A tryptophan lies in a loop near the C-terminus of the target, a PqqD family protein from Coriobacteriales, whose sequence here may be just one domain. Beside it run a helix, several strands and their connecting loops, which together form the site for a 117-residue nanobody. All structures and outcomes here are predictions, and none has been tested by experiment.

Target sequence: MSTSTIHTMNSPAPRREVPMKIAKGFVRRAVGDSYMVVPVGMRTQDIPGVIALSETGDFIWRKLENGATEEELVDALLVEYDVDRQRAEAGVRGFVAELADKGWLED

Starting nanobody: EVQLVESGGGLVQPGGSLRLSCAASGGLSSIEIVGWFRQAPGKEREFVAAIAVRTGTTAYADSVKGRFTISADNSKNTAYLQMNSLKPEDTAVYYCAKAEGRRASDWGQGTLVTVSS

Folding the sequences together gives this model.
Amino acid sequence: MSTSTIHTMNSPAPRREVPMKIAKGFVRRAVGDSYMVVPVGMRTQDIPGVIALSETGDFIWRKLENGATEEELVDALLVEYDVDRQRAEAGVRGFVAELADKGWLED
Amino acid sequence: EVQLVESGGGLVQPGGSLRLSCAASGGLSSIEIVGWFRQAPGKEREFVAAIAVRTGTTAYADSVKGRFTISADNSKNTAYLQMNSLKPEDTAVYYCAKAEGRRASDWGQGTLVTVSS
């Protein structure tokens, strides 16, 4: 059984208990205090430009490079940053939803 | 929408210099990072240099450190790539791109740099 008992849920989200991973074809570059993600190879046909990441966006991205569930991402943020769980959950869910919508997560 | 247009490419001999321009039609101040990239025939597009517009902080690919300099001039809404000590392996189409949050724009046509005798 999945870990869907992690909050007051009535229905499981399809990808919540399955590790998510960044699709191939991205390279991360730090530019001072900022981070950018650059499509490379075949990915350049899908993504017409580059992406800026905040510090926490970069942190989440790095975890996703190795694979992580939403719960694991939230827990990692709570360890690393001074944020409450509600804010961490909202941030992770929003970021992951955006990545999924753009097709930047592995199937 | 901010549009970026590359210019300044051309044919140059090894050891020569060339300055590329990346003009931002909607203004440079709304852009977090401007980057230069290049793609040689049959190769992947690769990172060359980037500048964080607000702070002026830069980053370079190892292959160009010490030879290339990226800069930005907010009064002219233009980022520049000064390329010195050019080598045949620098031959490529050069593209500039912006990072503006997670919004992406199409790659432009680029500007061709050919380094040859």

Both chains are numbered sequentially, with no antibody numbering scheme. At the start, the nanobody's CDR1, CDR2 and framework cover target Val31, Met36 and their neighbors, while CDR3 runs along target Pro48 to Ala52 and reaches the helix. Each design is made from, and compared with, the best design so far.

## Design 1: position 106

Q: What does D106E in CDR3 do?

A: Predicted affinity is essentially unchanged, and the start is kept. Either acid only grazes target Pro48, so the extra length seems to find no use. A few other CDR3 contacts lapse at no evident cost.

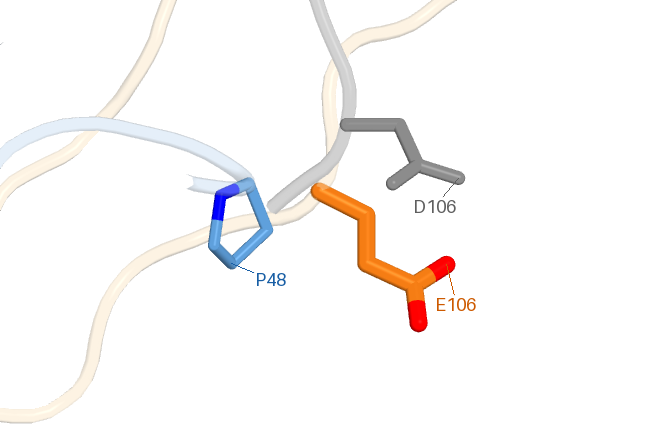
D106E beside target Pro48, with the old side chain gray, the new one orange and target residues blue. Dashes in these pictures mark polar contacts in a single prediction; only those that persist from model to model count as bonds in the text.

## Design 2: position 99

Q: How does A99N in CDR3 fare?

A: It is disfavored by the calculation and dropped. The alanine rested against target Val50 and Ala52, whereas the variant cannot be placed reliably. A larger, polar amide may be a poor fit for that nonpolar spot.

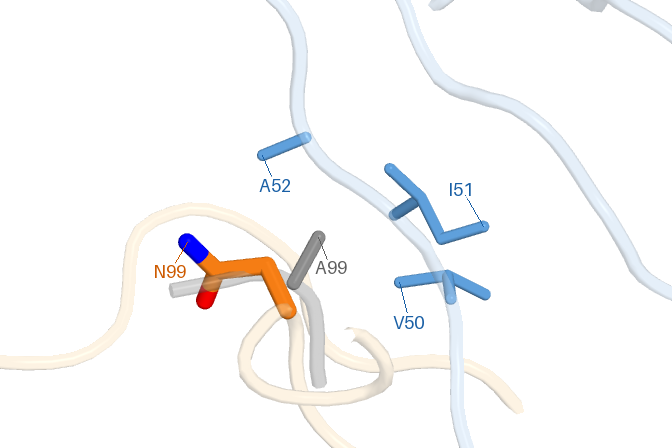
A99N with target Val50, Ile51 and Ala52.

## Design 3: position 102

Q: What follows from R102Q in CDR3?

A: Computed binding holds about level, so arginine stays. Its salt bridge to target Glu98 and its contacts with Ile51 and Phe95 give way to a backbone hydrogen bond with target Ala52. The salt bridge appears replaceable.

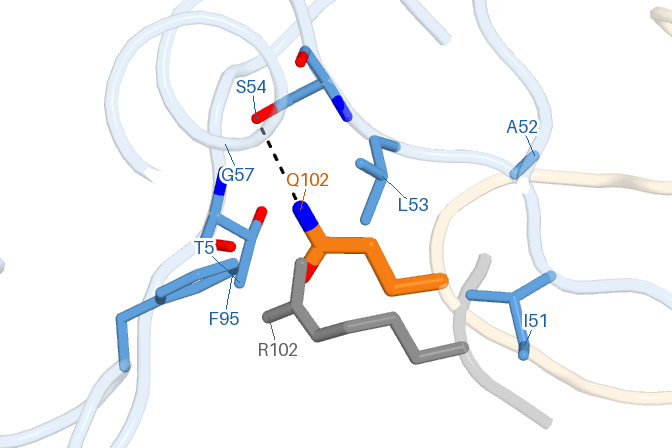
R102Q with target Ile51, Ala52, Leu53 and Phe95.

## Design 4: positions 101 and 103

Q: What is the effect of G101L+R103H in CDR3?

A: The predicted effect is neutral, and neither is kept. Glycine's backbone hydrogen bond to target Ala52 is lost, and leucine only brushes Ala52 and Leu53. Arginine hardly reached target Val50, and histidine finds no lasting partner. The contacts do not show why the lost bond goes unpunished.

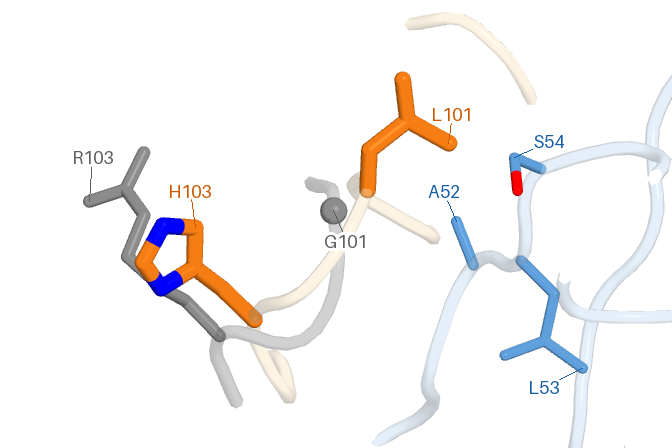
G101L+R103H near target Ala52, Leu53 and Ser54.

## Design 5: positions 50 and 104

Q: What happens with A50F in CDR2 and A104I in CDR3?

A: Predicted affinity decreases, and the pair is discarded. The alanines touched target Met36 and Pro48, respectively, but the variant has no dependable binding geometry. Crowding is plausible, though either mutation could be responsible.

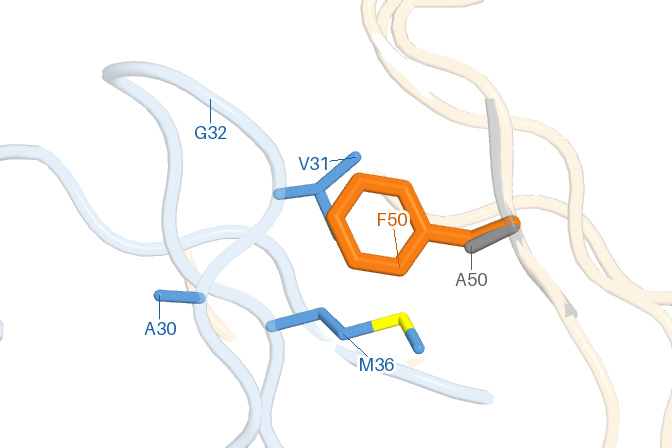
A50F, laid onto the earlier design's pose, with target Val31 and Met36.

## Design 6: positions 52 and 103

Q: How does A52Q+R103E, in CDR2 and CDR3, compare?

A: Computed binding goes up sharply, making this the best design so far. Gln52 keeps alanine's contact with target Val31 and adds hydrogen bonds to Asp33, including its backbone, and Ser34. An amide can both donate and accept, which suits this polar turn. Glu103 replaces a scarcely engaged arginine and forms a salt bridge with target Lys102, despite lying near Glu98. Either mutation, or both, may supply the gain.

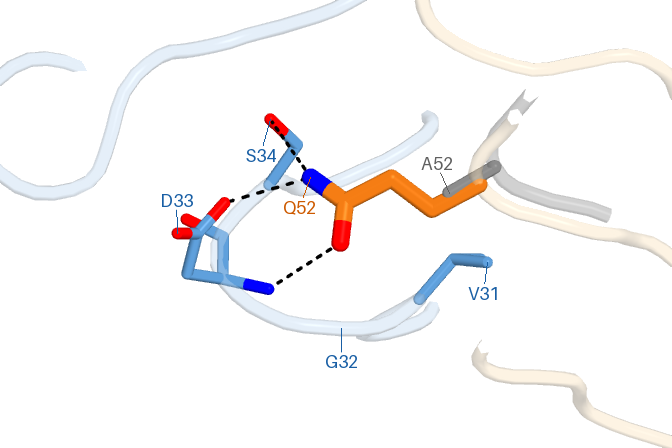
A52Q with target Val31, Gly32, Asp33 and Ser34.

## Design 7: position 104

Q: What does A104P in CDR3 bring?

A: The predicted effect is positive, and proline is carried forward. Alanine now touched only target Gly49, while the ring also reaches Ile47 and Ile51. It probably adds nonpolar contact while stiffening the loop.

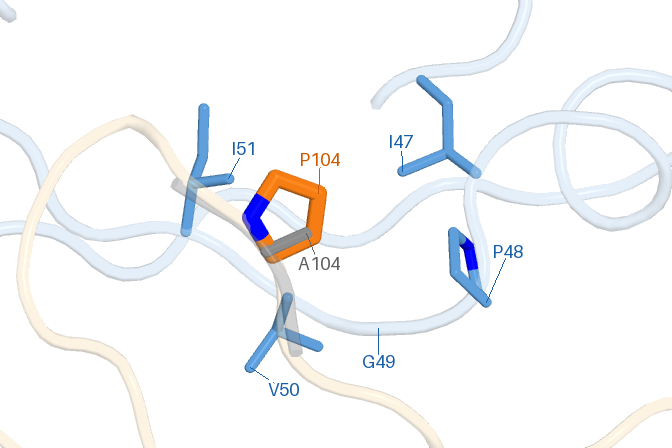
A104P with target Ile47, Gly49 and Ile51.

## Design 8: positions 102 and 106

Q: Where does R102Y+D106L in CDR3 lead?

A: Computed binding goes down, so both are set aside. Tyrosine keeps arginine's contacts with target Leu53, Phe95 and Glu98 but loses the salt bridge and the backbone hydrogen bond to target Lys102. Leu106 meets target Pro48 more fully than aspartate did. The added nonpolar contact apparently fails to compensate.

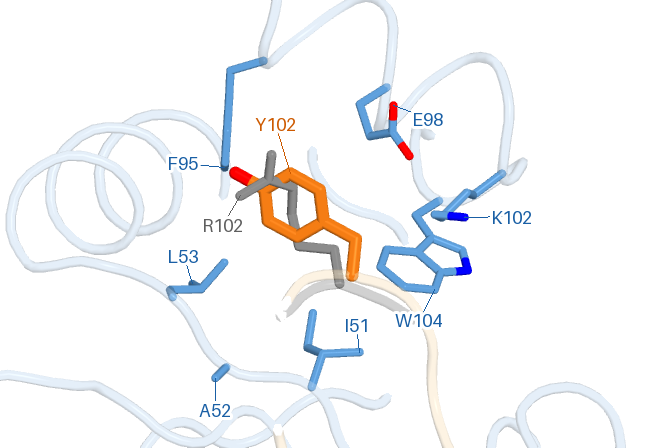
R102Y with target Leu53, Phe95, Glu98 and Lys102.

## Design 9: positions 32 and 102

Q: What comes of E32N in CDR1 with R102L in CDR3?

A: Predicted affinity increases, and this becomes the best design so far. Asn32 keeps the hydrogen bond to target Ser34 while removing a negative charge beside Asp33. Leu102 gives up the salt bridge, keeps the backbone bond to target Lys102, and nestles against Phe95, Glu98 and Trp104. Less repulsion and better nonpolar contact are both plausible contributors.

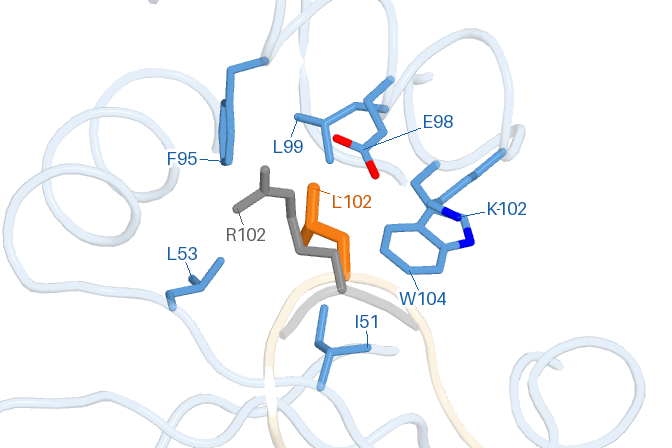
R102L with target Phe95, Glu98, Lys102 and Trp104.

## Design 10: positions 50 and 99

Q: How is A50W+A99V, in CDR2 and CDR3, received?

A: The calculation strongly disfavors it, and both alanines stay. Ala50 lay against target Val31 and Met36, and Ala99 against target Val50, Ile51 and Ala52. No trustworthy pose emerges for the variant, suggesting too little room at one or both positions.

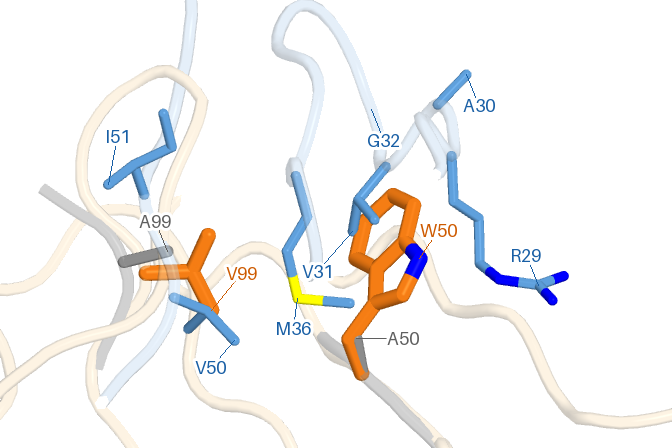
A50W+A99V, laid onto the earlier design's pose, with target Val31, Met36, Val50 and Ile51.

## Design 11: positions 57 and 102

Q: What about T57I in CDR2 with L102N in CDR3?

A: The predicted effect is negative, and the pair is dropped. Isoleucine touches target Gly32 just as threonine did. Asn102 hydrogen-bonds to target Glu98 but loses leucine's contacts with Phe95 and Trp104, which is the likelier cost.

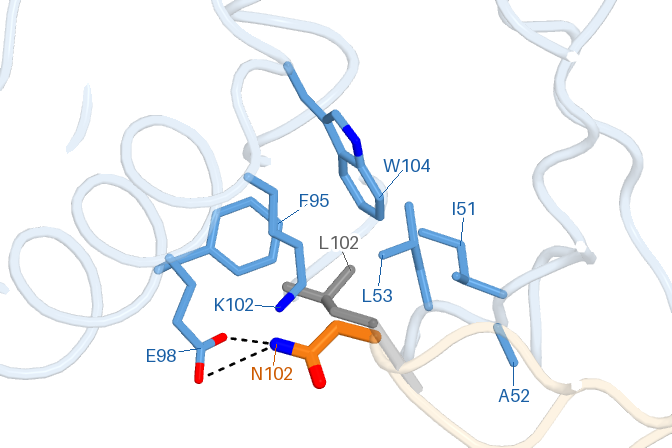
L102N with target Phe95, Glu98, Lys102 and Trp104.

## Design 12: positions 104 and 106

Q: What results from P104L+D106P in CDR3?

A: Predicted affinity decreases, so neither is adopted. Leucine keeps proline's partners and adds target Val50 and Trp104, while position 106 still only skims Pro48. However, nanobody Glu103 loses its salt bridge, and nanobody Trp107 its backbone bond to target Pro48. Relocating the proline may reshape the loop.

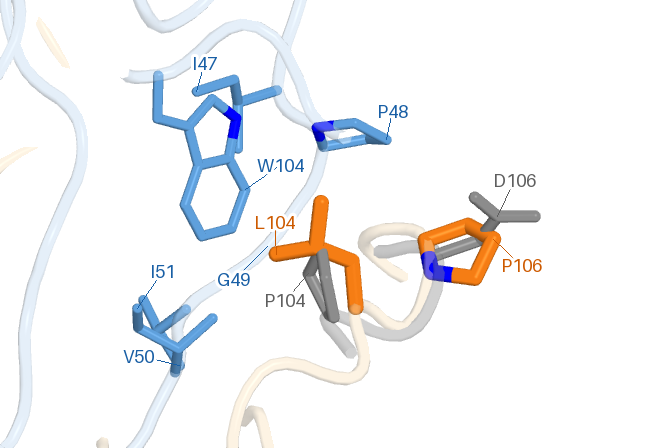
P104L+D106P with target Ile47, Pro48, Val50, Ile51 and Trp104.

## Design 13: position 99

Q: What does A99S in CDR3 do?

A: Computed binding goes down steeply, and alanine is retained. Serine gains a hydrogen bond to the backbone of target Ala52 but loses contact with Ile51, as does nanobody Pro104. Burying a hydroxyl in this nonpolar spot may cost more than the bond returns.

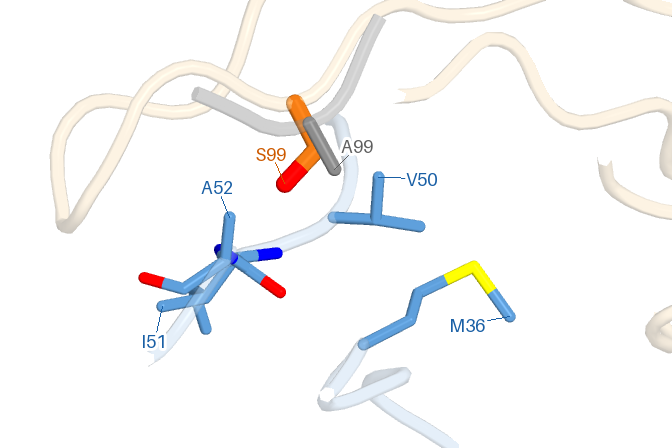
A99S with target Val50, Ile51 and Ala52.

## Design 14: positions 103 and 104

Q: How does E103F+P104A in CDR3 turn out?

A: The predicted effect is strongly negative, and both are rejected. Phenylalanine trades the salt bridge to target Lys102 for glancing contacts. Alanine touches Gly49 but lets go of target Ile47 and Ile51. This undoes design 7, though the lost charge may also matter.

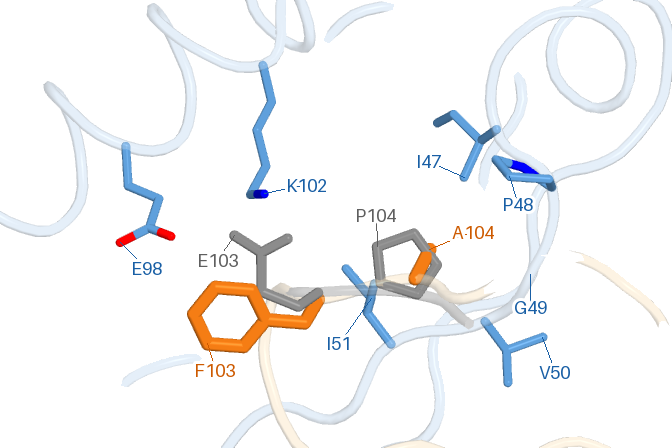
E103F+P104A with target Ile47, Gly49, Ile51 and Lys102.

## Design 15: position 101

Q: What is the effect of G101I in CDR3?

A: Predicted affinity decreases greatly, so glycine stays. Isoleucine contacts target Ala52, Leu53 and Ser54, but the backbone bonding to Ala52 passes to nanobody Glu100 and Leu102, and Glu103 loses its salt bridge. The side chain seems to displace a loop whose fit has improved since design 4, where leucine was tolerated.

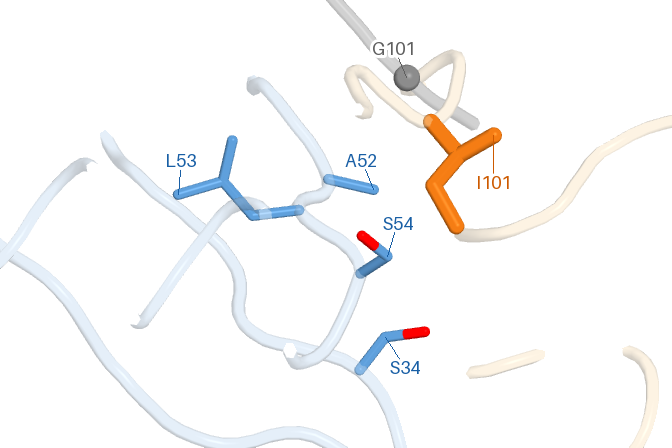
G101I with target Ala52, Leu53 and Ser54.

## Design 16: position 102

Q: What happens with L102A in CDR3?

A: It is heavily disfavored by the calculation and discarded. Alanine loses target Phe95 and the backbone bond to Lys102, and only faintly reaches Glu98 and Trp104. This single mutation shows that leucine matters in the current model, probably by filling the space beside the helix.

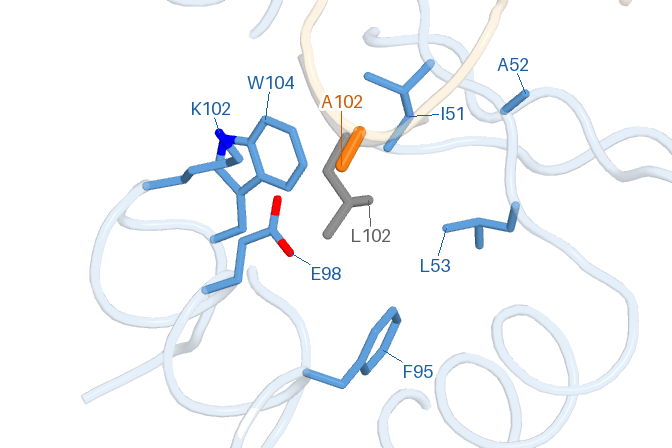
L102A with target Phe95, Glu98, Lys102 and Trp104.

## Design 17: positions 101 and 103

Q: How does G101N+E103R in CDR3 compare?

A: Computed binding goes down, and neither is kept. Asn101 makes only light contact, and the backbone bonding to target Ala52 shifts as in design 15. Arg103 cannot pair with target Lys102 as glutamate did, and merely grazes Val50 and Ile51. Either loss could explain the decline.

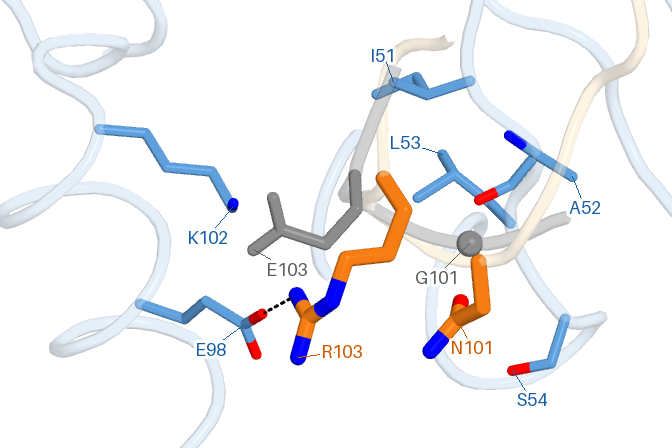
G101N+E103R with target Ile51, Ala52, Leu53 and Lys102.

## Design 18: position 99

Q: What follows from A99R in CDR3?

A: The predicted effect is negative and large, so alanine remains. Its snug contact with target Val50, Ile51 and Ala52 gives way to an uncertain pose. Together with asparagine and serine, arginine suggests that this position needs to be both small and nonpolar.

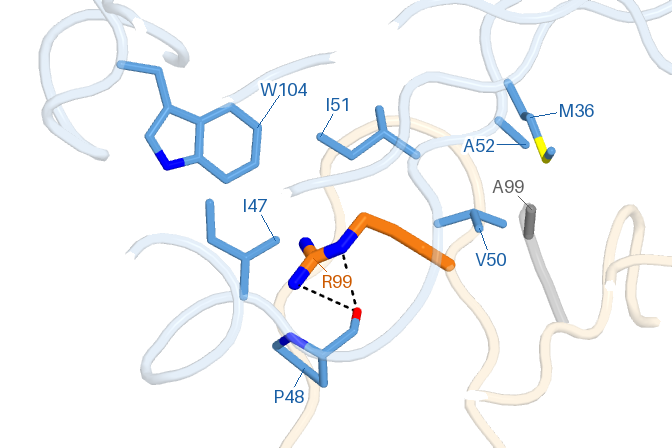
A99R with target Val50, Ile51 and Ala52.

## Design 19: positions 100 and 102

Q: Where does E100K+L102R in CDR3 lead?

A: Predicted affinity decreases, and the pair is dropped. Position 100 hardly meets target Ala52 with either charge. Arg102 regains the salt bridge to target Glu98 but loses Trp104 and the backbone bond to Lys102. That exchange looks unfavorable, although Lys100 may contribute.

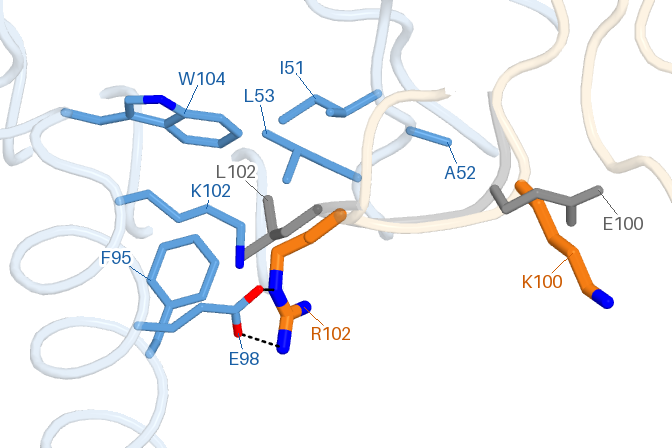
E100K+L102R with target Leu53, Phe95, Glu98 and Trp104.

## What the predictions favor

The overall best is design 9, carrying E32N+A52Q+R102L+R103E+A104P. Its interface is modelled with confidence, and its predicted affinity is far above that of the start.

Final nanobody: EVQLVESGGGLVQPGGSLRLSCAASGGLSSINIVGWFRQAPGKEREFVAAIQVRTGTTAYADSVKGRFTISADNSKNTAYLQMNSLKPEDTAVYYCAKAEGLEPSDWGQGTLVTVSS

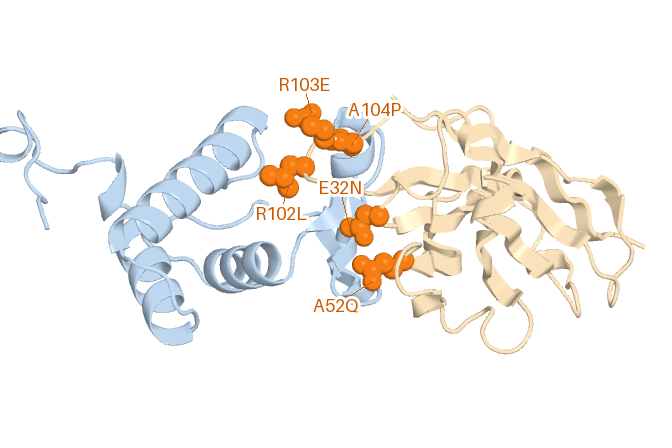
The final complex, with the target pale blue, the nanobody pale orange and side chains that differ from the start as orange spheres.

The predictions favor a CDR3 that lies closely along target Ile47 to Ala52, with alanine at nanobody position 99, glycine at 101 for backbone pairing, and proline at 104. Toward the helix, they favor leucine at 102 against target Phe95 and Trp104, and an acid at 103 facing target Lys102.

At the target's Asp33 and Ser34 turn, they favor neutral amides at nanobody positions 32 and 52, although each was tested only alongside another mutation. Nanobody Ile33, Phe37, Phe47 and Trp107, never varied, supply nonpolar contact across target Val31, Met36 and Val50.

The calculations argue against polar or large residues at nanobody position 99, a side chain at 101 in the final loop, and shrinking Leu102. Aromatic bulk at 50 also looks risky, on the evidence of paired mutations. An extra contact is not worth pursuing if it disturbs the loop's backbone bonds or its salt bridge.